Side-chain swaps in a nanobody against a Fusobacterium DUF2442 protein

A surface that mixes nonpolar side chains with acids and lysines poses a double problem: a binder must shield the oily groups from water while leaving each charge either solvated or paired. The site considered here, on a DUF2442 domain-containing protein from Fusobacterium, is such a surface, and the binder is a 122-residue nanobody. Every structure and every effect on binding comes from computation, not experiment.

Target sequence: MKYPKIKKVEVLENYMLKIIFDNEEVKVYDFKPNFKYELFLQLKDYSIFKNVKVDVGGYGISWNDDCDLSEYELYIKGV

Starting nanobody: QWQLVESGGGLVQAGGSLRLSCTASGFSSSTFNFGWYRQTAGNEREWVAFIMIDGSTVYADSVKGRFTISRDNAKNTVYLQMNSLKPEDTAVYYCAANNVADDDDELGKRYWGQGTPVTVSS

Modelled complex:
């Protein structure tokens, strides 16, 4: 099964992300567990974290070439 | 097997308060994030408040300052304290939970309770 594509991402407090999918589902994703990965540690700087963008086609979100998350991760782990 | 059971809903006058509870049973784990959603007839479910495994919270703008989410891990229970209730808060309230443990054979799924109705009369 394909997962819905990402329509919009909104940065919330406490390293949380509100994700709106193209089927209008809303989920909230807690980014903090990803800080166990060294490449993601740069995102502790909120000025970097808040600049997340939805990837072309809605297949993921990205902060930079090293830091991205897929629509799968967001949909499966979001609440 | 996980079950989510909501309770605490009912009828209350505007300006009143209710406390909803959501108890997880079957398998107890502090690896779950929890949230409350609500739904009126003919509309999509609307998120309300979430509490994460580290205790962090987030609230929808429509309920900020009026609702408080909390958890008691010893009881596997999440609470939603709803104060200053308005008729527009009338909805069926659903507890949702998602296991974020890395070793789950089934990737994290969102689990739902059956809902507890809340009616706020003017």
């Amino acid at each position: 099964m394909k997962y819905p594509k990402i329509k919009k991402v909104e940065v919330l407090e406490n390293y949380m992300l509100k994700i709106i999918f193209d089927n209008e589902e809303v989920k909230v994703y807690d980014f903090k567990p990803n800080f166990k990965y060294e490449l993601f540690l740069q995102l502790k700087d909120y000025s970097i974290f808040k600049n997340v963008k939805v990837d072309v086609g809605g297949y993921g979100i990205s902060w930079n070439d090293d830091c991205d998350l897929s629509e799968y991760e967001l949909y499966i782990k979001g609440v | 097997q996980w079950q989510l059971v909501e309770s605490g809903g009912g009828l209350v006058q505007a300006g009143g308060s209710l406390r909803l509870s959501c108890t997880a049973s079957g398998f107890s784990s502090s690896t779950f994030n929890f949230g409350w959603y609500r739904q009126t007839a003919g509309n999509e479910r609307e998120w309300v408040a979430f509490i994460m495994i580290d205790g962090s919270t987030v609230y929808a703008d429509s309920v900020k300052g009026r609702f408080t989410i909390s958890r008691d891990n010893a009881k596997n229970t999440v609470y939603l304290q709803m104060n200053s209730l308005k008729p527009e808060d009338t909805a069926v309230y659903y507890c949702a939970a998602n296991n974020v443990a890395d070793d789950d054979d089934e990737l994290g799924k969102r689990y739902w309770g059956q809902g507890t109705p809340v009616t706020v009369s003017s």

Numbering is sequential along each chain and follows no antibody scheme. All swaps are in the nanobody, whose binding loops are CDR1, CDR2 and CDR3.

The first variant changes Val58 to Ala in CDR2 of the starting design, which has no reliable placement on the target. The swap is expected to weaken the complex. The variant has no reliable placement either, so contacts cannot explain the difference.

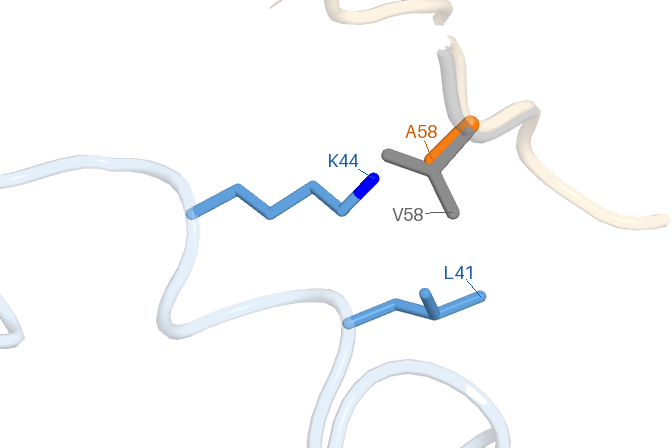
Val58 to Ala near target Leu41 and Lys44, with the old binder laid onto the new pose, the old side chain gray, the new one orange and target residues blue. Here and below, any dashes link polar atoms that lie close in one sampled model; the description keeps to bonds found in a majority of the models.

Two CDR3 swaps follow, Asn98 to Ala and Asp102 to Ser, at positions with no defined contacts yet. Introducing them is predicted to raise binding, and both are carried forward. The nanobody now adopts a definite pose, with Ala98 against target Val79 and Ser102 lacking a lasting partner. A methyl group plausibly suits valine better than an amide does, but neither swap is tested alone.

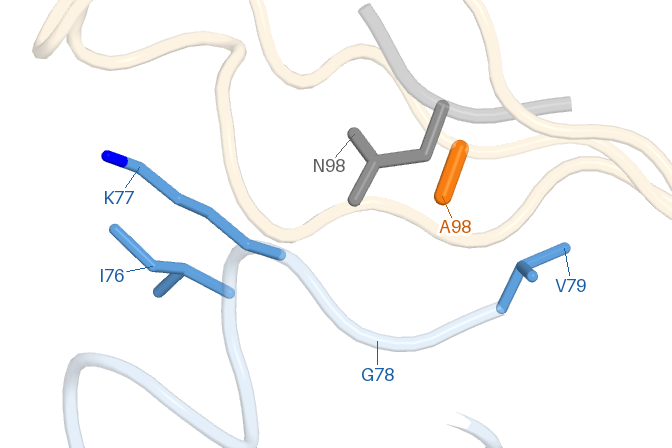
Asn98 to Ala, with target Ile76, Lys77, Gly78 and Val79.

Ser56 to Thr, in CDR2, is paired with Leu107 to Phe, in CDR3. Ser56 hydrogen-bonds to target Lys32, and Leu107 grazes target Ile76. For this variant, predicted binding strength shrinks sharply. The pose becomes uncertain, and added bulk at either position could be responsible.

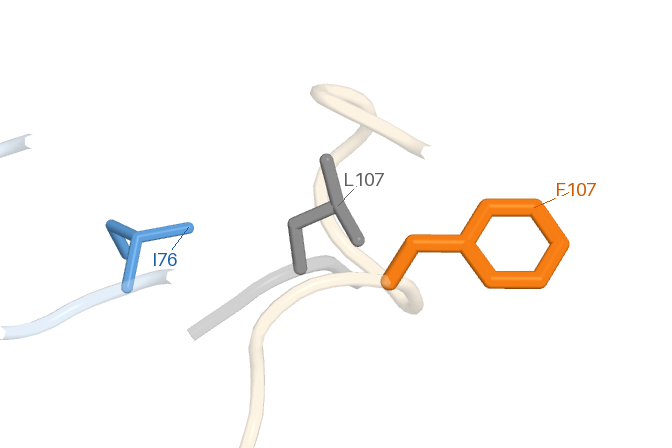
Leu107 to Phe, with target Ile76.

Starting from the same contacts, Ser56 to Thr is next combined with Leu107 to Asn. Computed affinity is diminished relative to the best design so far. Asn107 still grazes target Ile76, while Thr56 rests on target Asn14 and Met16 without the hydrogen bond to Lys32. The new packing may not repay that loss.

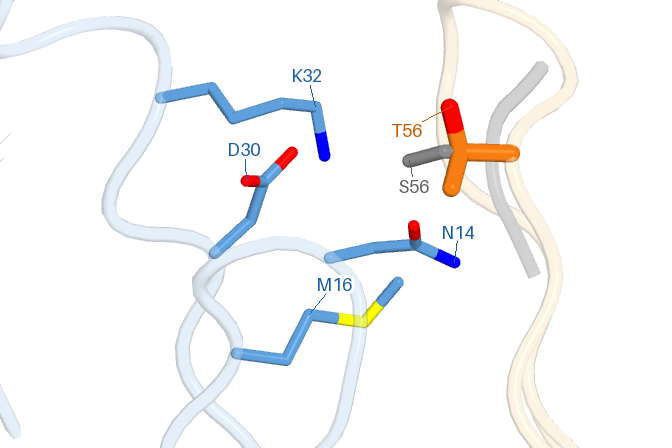
Ser56 to Thr, with target Asn14, Met16, Asp30 and Lys32.

Asn33 to Val, in CDR1, comes with Val58 to Leu. Asn33 lies against target Val79, and Val58 against target Leu12 and Met16. The pair is expected to weaken the complex greatly. No dependable pose remains, which suggests that extra nonpolar bulk is no substitute for fit.

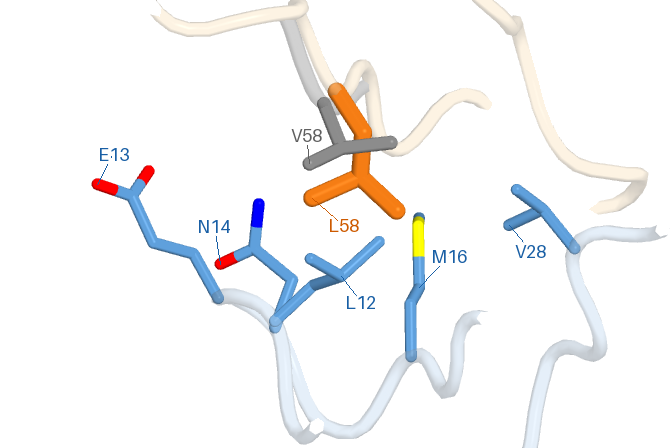
Val58 to Leu, with target Leu12, Glu13, Met16 and Val28.

Another variant combines Phe50 to Tyr, in CDR2, with Ala96 to Gly, in CDR3. Phe50 covers target Val28 and Val79, and Ala96 just reaches the latter. Introducing both is predicted to lower binding substantially. The nanobody no longer settles in place, perhaps because a hydroxyl is buried against valines or because glycine loosens the loop's base.

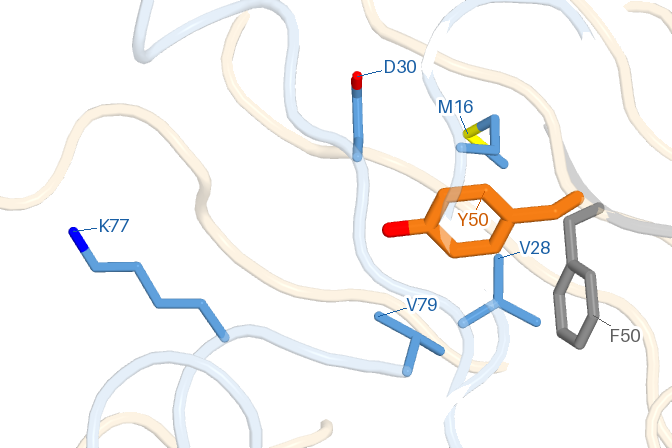
Phe50 to Tyr, with target Met16, Val28, Asp30 and Val79.

Asp54 to Gly, in CDR2, accompanies Gly108 to Leu, in CDR3. Asp54 forms a salt bridge with target Lys32 near the like-charged target Asp30, while Gly108 skims target Lys27, Tyr75 and Ile76. Modelled binding strength falls steeply. The placement is unresolved, and either the missing charge pair or crowding by leucine could be the cause.

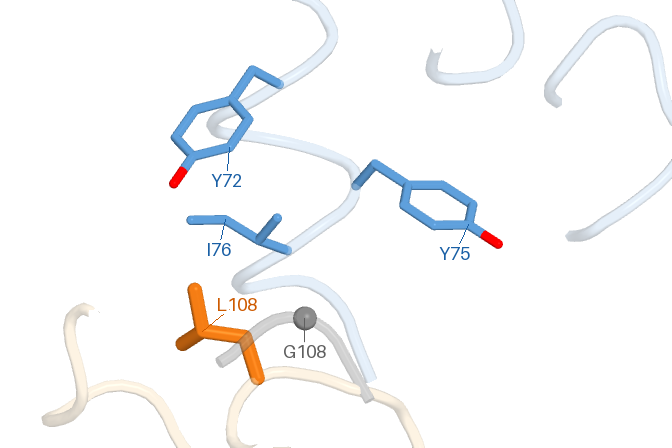
Gly108 to Leu, with target Tyr72, Tyr75 and Ile76.

Met52 to Ile, in CDR2, is tried with Ala96 to Tyr. Met52 lies across target Met16 and Asp30, and Ala96 brushes target Val79. Predicted affinity is far below that of the best design so far. With no trustworthy pose to inspect, poor fit of the branched isoleucine or the large ring is only a possibility.

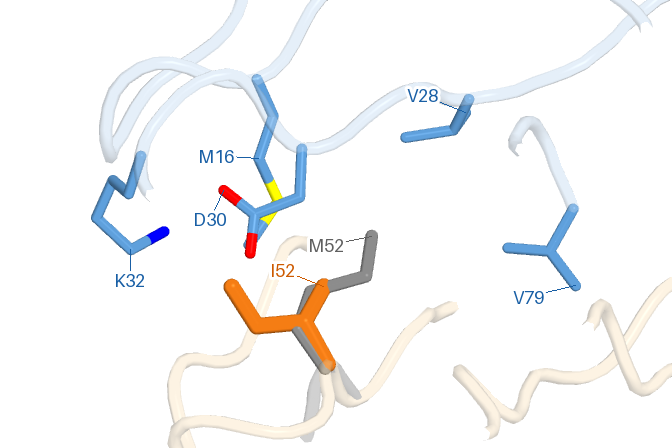
Met52 to Ile, with target Met16, Val28, Asp30 and Val79.

Val58 to Ala returns alone, now in a design where the valine sits on target Leu12 and Met16. The swap is expected to weaken the complex severely. The defined pose is lost, suggesting that valine's reach to these nonpolar residues helps anchor CDR2.

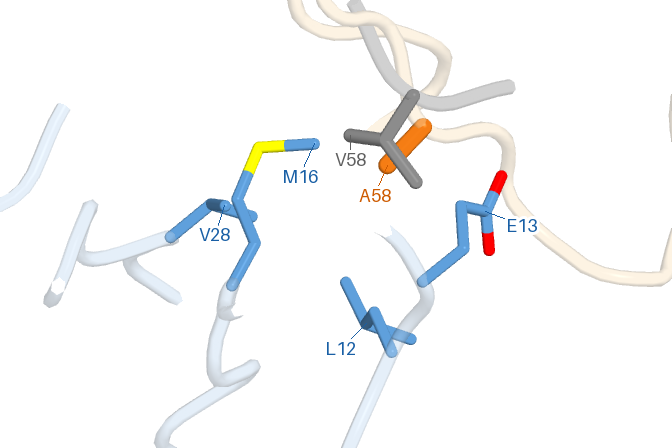
Val58 to Ala, with target Leu12, Glu13, Met16 and Val28.

Ile53 to Arg, in CDR2, and Lys109 to Thr, in CDR3, replace residues with no persistent target contact. Introducing them is predicted to raise binding greatly, and both are kept. Thr109 now leans on target Ile76, while Arg53 has no steady partner. The new packing may help, as may removing a positive charge near target Lys27, but the two swaps cannot be credited separately.

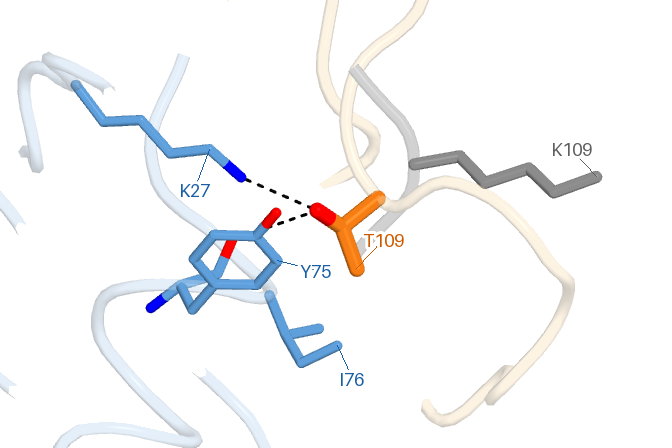
Lys109 to Thr, with target Lys27, Tyr75 and Ile76.

Val58 to Ala is repeated on this new background, where valine contacts target Leu12, Glu13 and Met16. Computed binding strength shrinks markedly. A pose survives, but Ala58 reaches only Leu12, and the salt bridge from Asp54 to target Lys32 disappears. New packing by nanobody Trp47, Phe50 and Leu107 apparently fails to compensate.

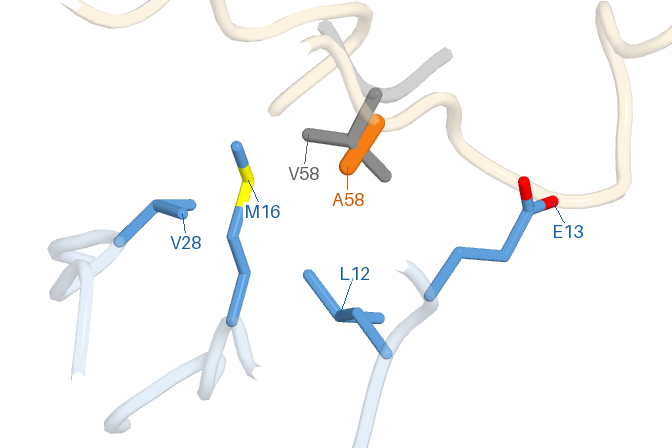
Val58 to Ala, beside target Leu12, Glu13, Met16 and Val28.

Ala98 to Ser is combined with Arg110 to Tyr in CDR3. Ala98 touches target Val79. Arg110 forms a salt bridge with target Glu25, hydrogen-bonds to the target backbone at Val26, and lies along target Val79 and the like-charged Lys27. Predicted affinity is greatly diminished. The variant has no clear pose, plausibly because tyrosine cannot reproduce arginine's polar network, though serine may contribute.

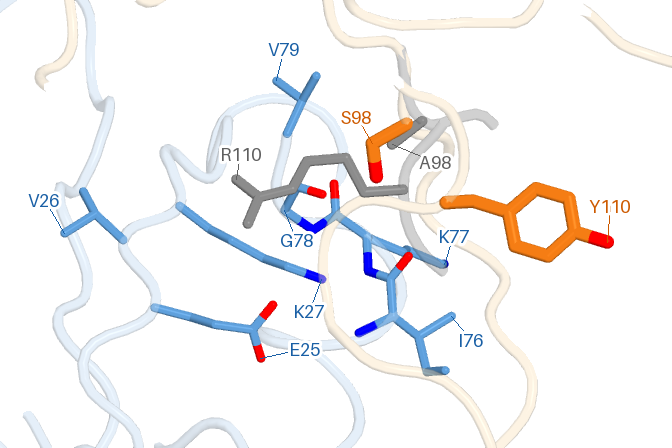
Arg110 to Tyr and Ala98 to Ser, with target Glu25, Val26, Lys27 and Val79.

Ala98 to Tyr, made alone, replaces the methyl group resting on target Val79. This is expected to weaken the complex considerably. The nanobody cannot be placed reliably, probably because the position has too little room for a ring.

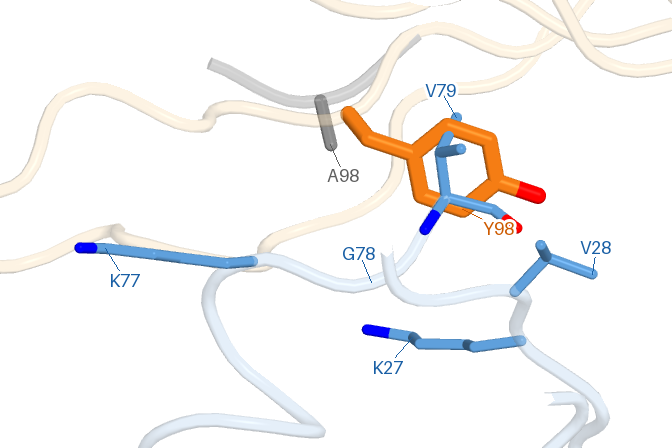
Ala98 to Tyr, with target Lys27, Lys77, Gly78 and Val79.

Met52 to Ala shortens a side chain that now contacts target Met16, Asp30 and Val79. Introducing it is predicted to raise binding substantially, and the swap is carried forward. Ala52 keeps only Asp30, but Phe50 gains target Met16 and Asp30, and framework Trp47 gains target Val28. Asn33 and Ala98 ease away from target Val79. Removing methionine seems to let the aromatic rings seat more closely.

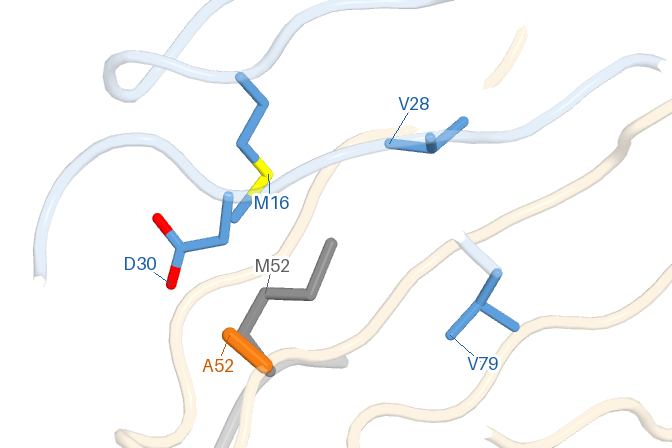
Met52 to Ala, with target Met16, Val28, Asp30 and Val79.

Asn33 to Gln lengthens a residue now in light contact with target Asp30 and Val79. Modelled affinity is lower than in the best design so far. Gln33 brushes the same residues and target Lys77, framework Tyr37 gains packing against target Val26, and framework Glu44 moves away from target Glu24. These contacts do not explain the decline.

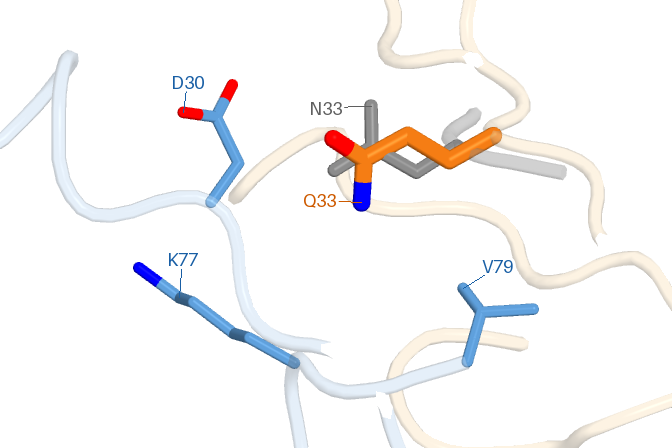
Asn33 to Gln, with target Asp30, Lys77 and Val79.

Phe50 to Trp enlarges the ring that spans target Met16, Val28, Asp30 and Val79. The swap is expected to weaken the complex greatly. Trp50 retains only the valines, and Ala52 loses target Asp30, although Ala98 regains target Val79. The larger ring probably cannot lie as snugly as phenylalanine.

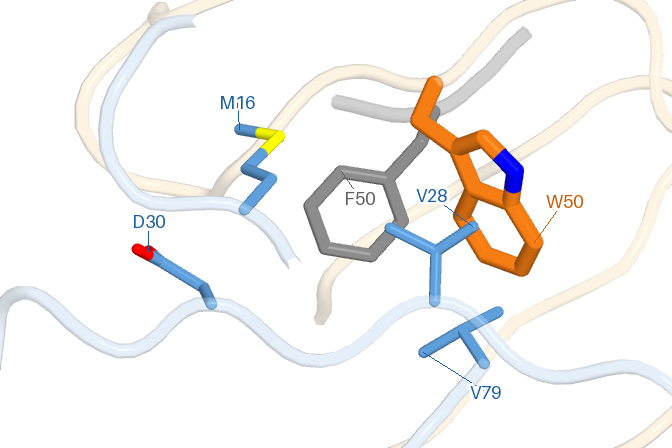
Phe50 to Trp, with target Met16, Val28, Asp30 and Val79.

Phe50 to Ile replaces that same ring, while Asp54 to Lys reverses the charge paired with target Lys32. Together they are predicted to lower binding sharply. Ile50 keeps the nonpolar partners but misses target Asp30, and Lys54 finds no lasting contact. Less coverage and a lost salt bridge may both matter, despite renewed packing of Asn33 and Ala98 against target Val79.

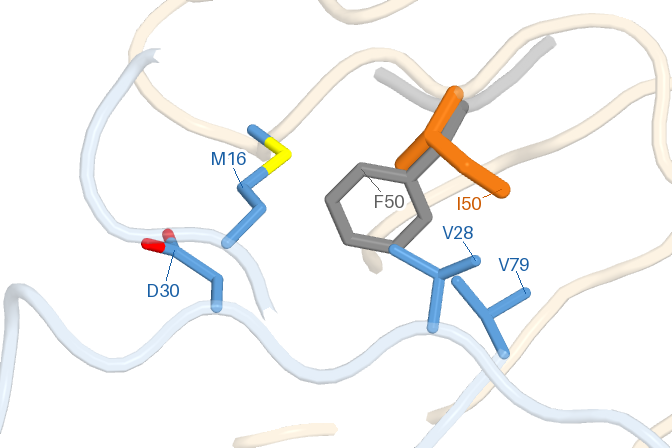
Phe50 to Ile, with target Met16, Val28, Asp30 and Val79.

Ser56 to Ile is paired with Asp104 to Ala, in CDR3. Ser56 hydrogen-bonds to target Lys32, and Asp104 grazes target Tyr72. For this variant, computed binding strength shrinks. Ile56 lies against target Asn14, Met16 and Lys32, and Ala104 makes a backbone hydrogen bond to Tyr72. As with threonine, trading serine's hydrogen bond for packing may be costly, though neither variant isolates that trade.

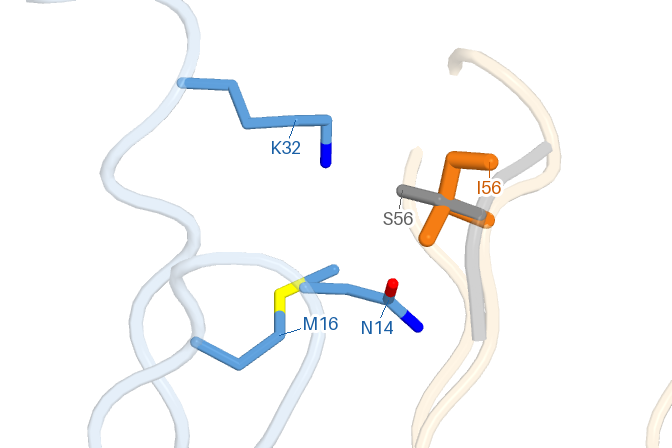
Ser56 to Ile, with target Asn14, Met16 and Lys32.

Asp54 to Ser comes with Gly108 to Asn. Asp54 pairs with target Lys32 beside Asp30, and Gly108 skims target Tyr3, Lys27, Tyr75 and Ile76. Predicted affinity is roughly retained, and the swaps are not adopted. Ser54 only brushes target Asp30, and Asn108 target Ile76. Relief from acid-to-acid repulsion may offset the lost salt bridge, so that bridge alone is unlikely to explain the glycine and lysine results at position 54.

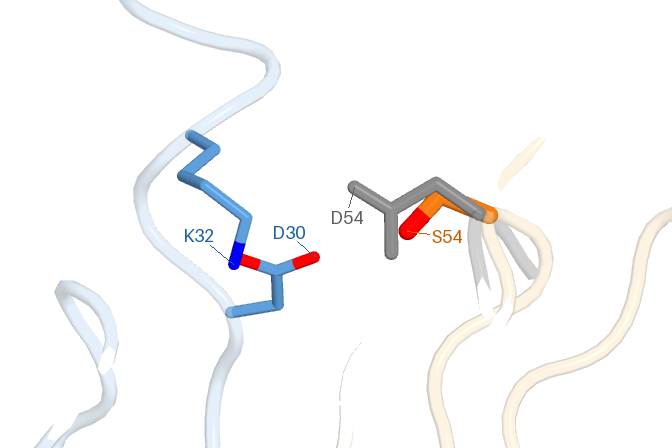
Asp54 to Ser, with target Asp30 and Lys32.

The best design overall carries Met52 to Ala, Ile53 to Arg, Asn98 to Ala, Asp102 to Ser and Lys109 to Thr. It is predicted to bind far better than the start, through a confidently modelled interface.

Final nanobody: QWQLVESGGGLVQAGGSLRLSCTASGFSSSTFNFGWYRQTAGNEREWVAFIARDGSTVYADSVKGRFTISRDNAKNTVYLQMNSLKPEDTAVYYCAAANVASDDDELGTRYWGQGTPVTVSS

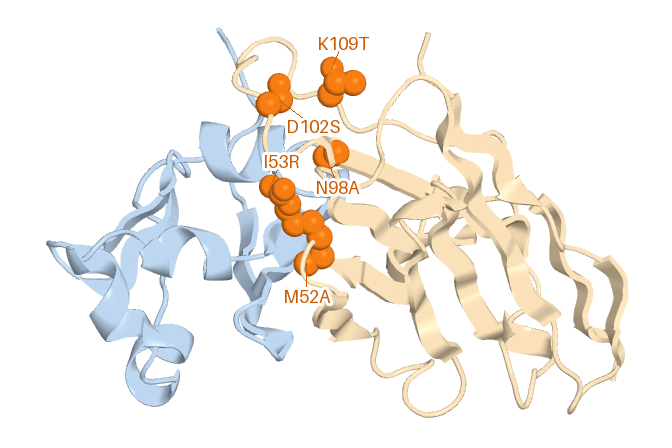
The final complex, with the target pale blue, the nanobody pale orange and side chains that differ from the start as orange spheres.

Against this target, the predictions favor a closely fitted nonpolar center. Nanobody Trp47, Phe50 and Val58 together cover target Leu12, Met16, Val28 and Val79. Phenylalanine is preferred at 50 and valine at 58, while alanine at 52 and 98 appears to leave room for close approach. Thr109 against target Ile76 belongs to a favored pair of swaps with Arg53.

Around that center, the models favor polar partners: Arg110 for target Glu25 and the Val26 backbone, and Ser56 for target Lys32. Asp54 also pairs with Lys32, although serine appears tolerable there. Further modelled links, untested by swaps, run from Tyr37 to the target backbone at Val26 and Val79, from Thr57 to target Asn14, from Lys64 to target Glu13, from Val100 to target Lys77 and from Asp105 to target Tyr72.

The predictions most clearly disfavor alanine at 58, tryptophan at 50, methionine at 52, tyrosine at 98 and, less strongly, glutamine at 33. On the weaker evidence of paired swaps, they also argue against replacing Arg110, enlarging Ser56 or Val58, and putting tyrosine or isoleucine at 50.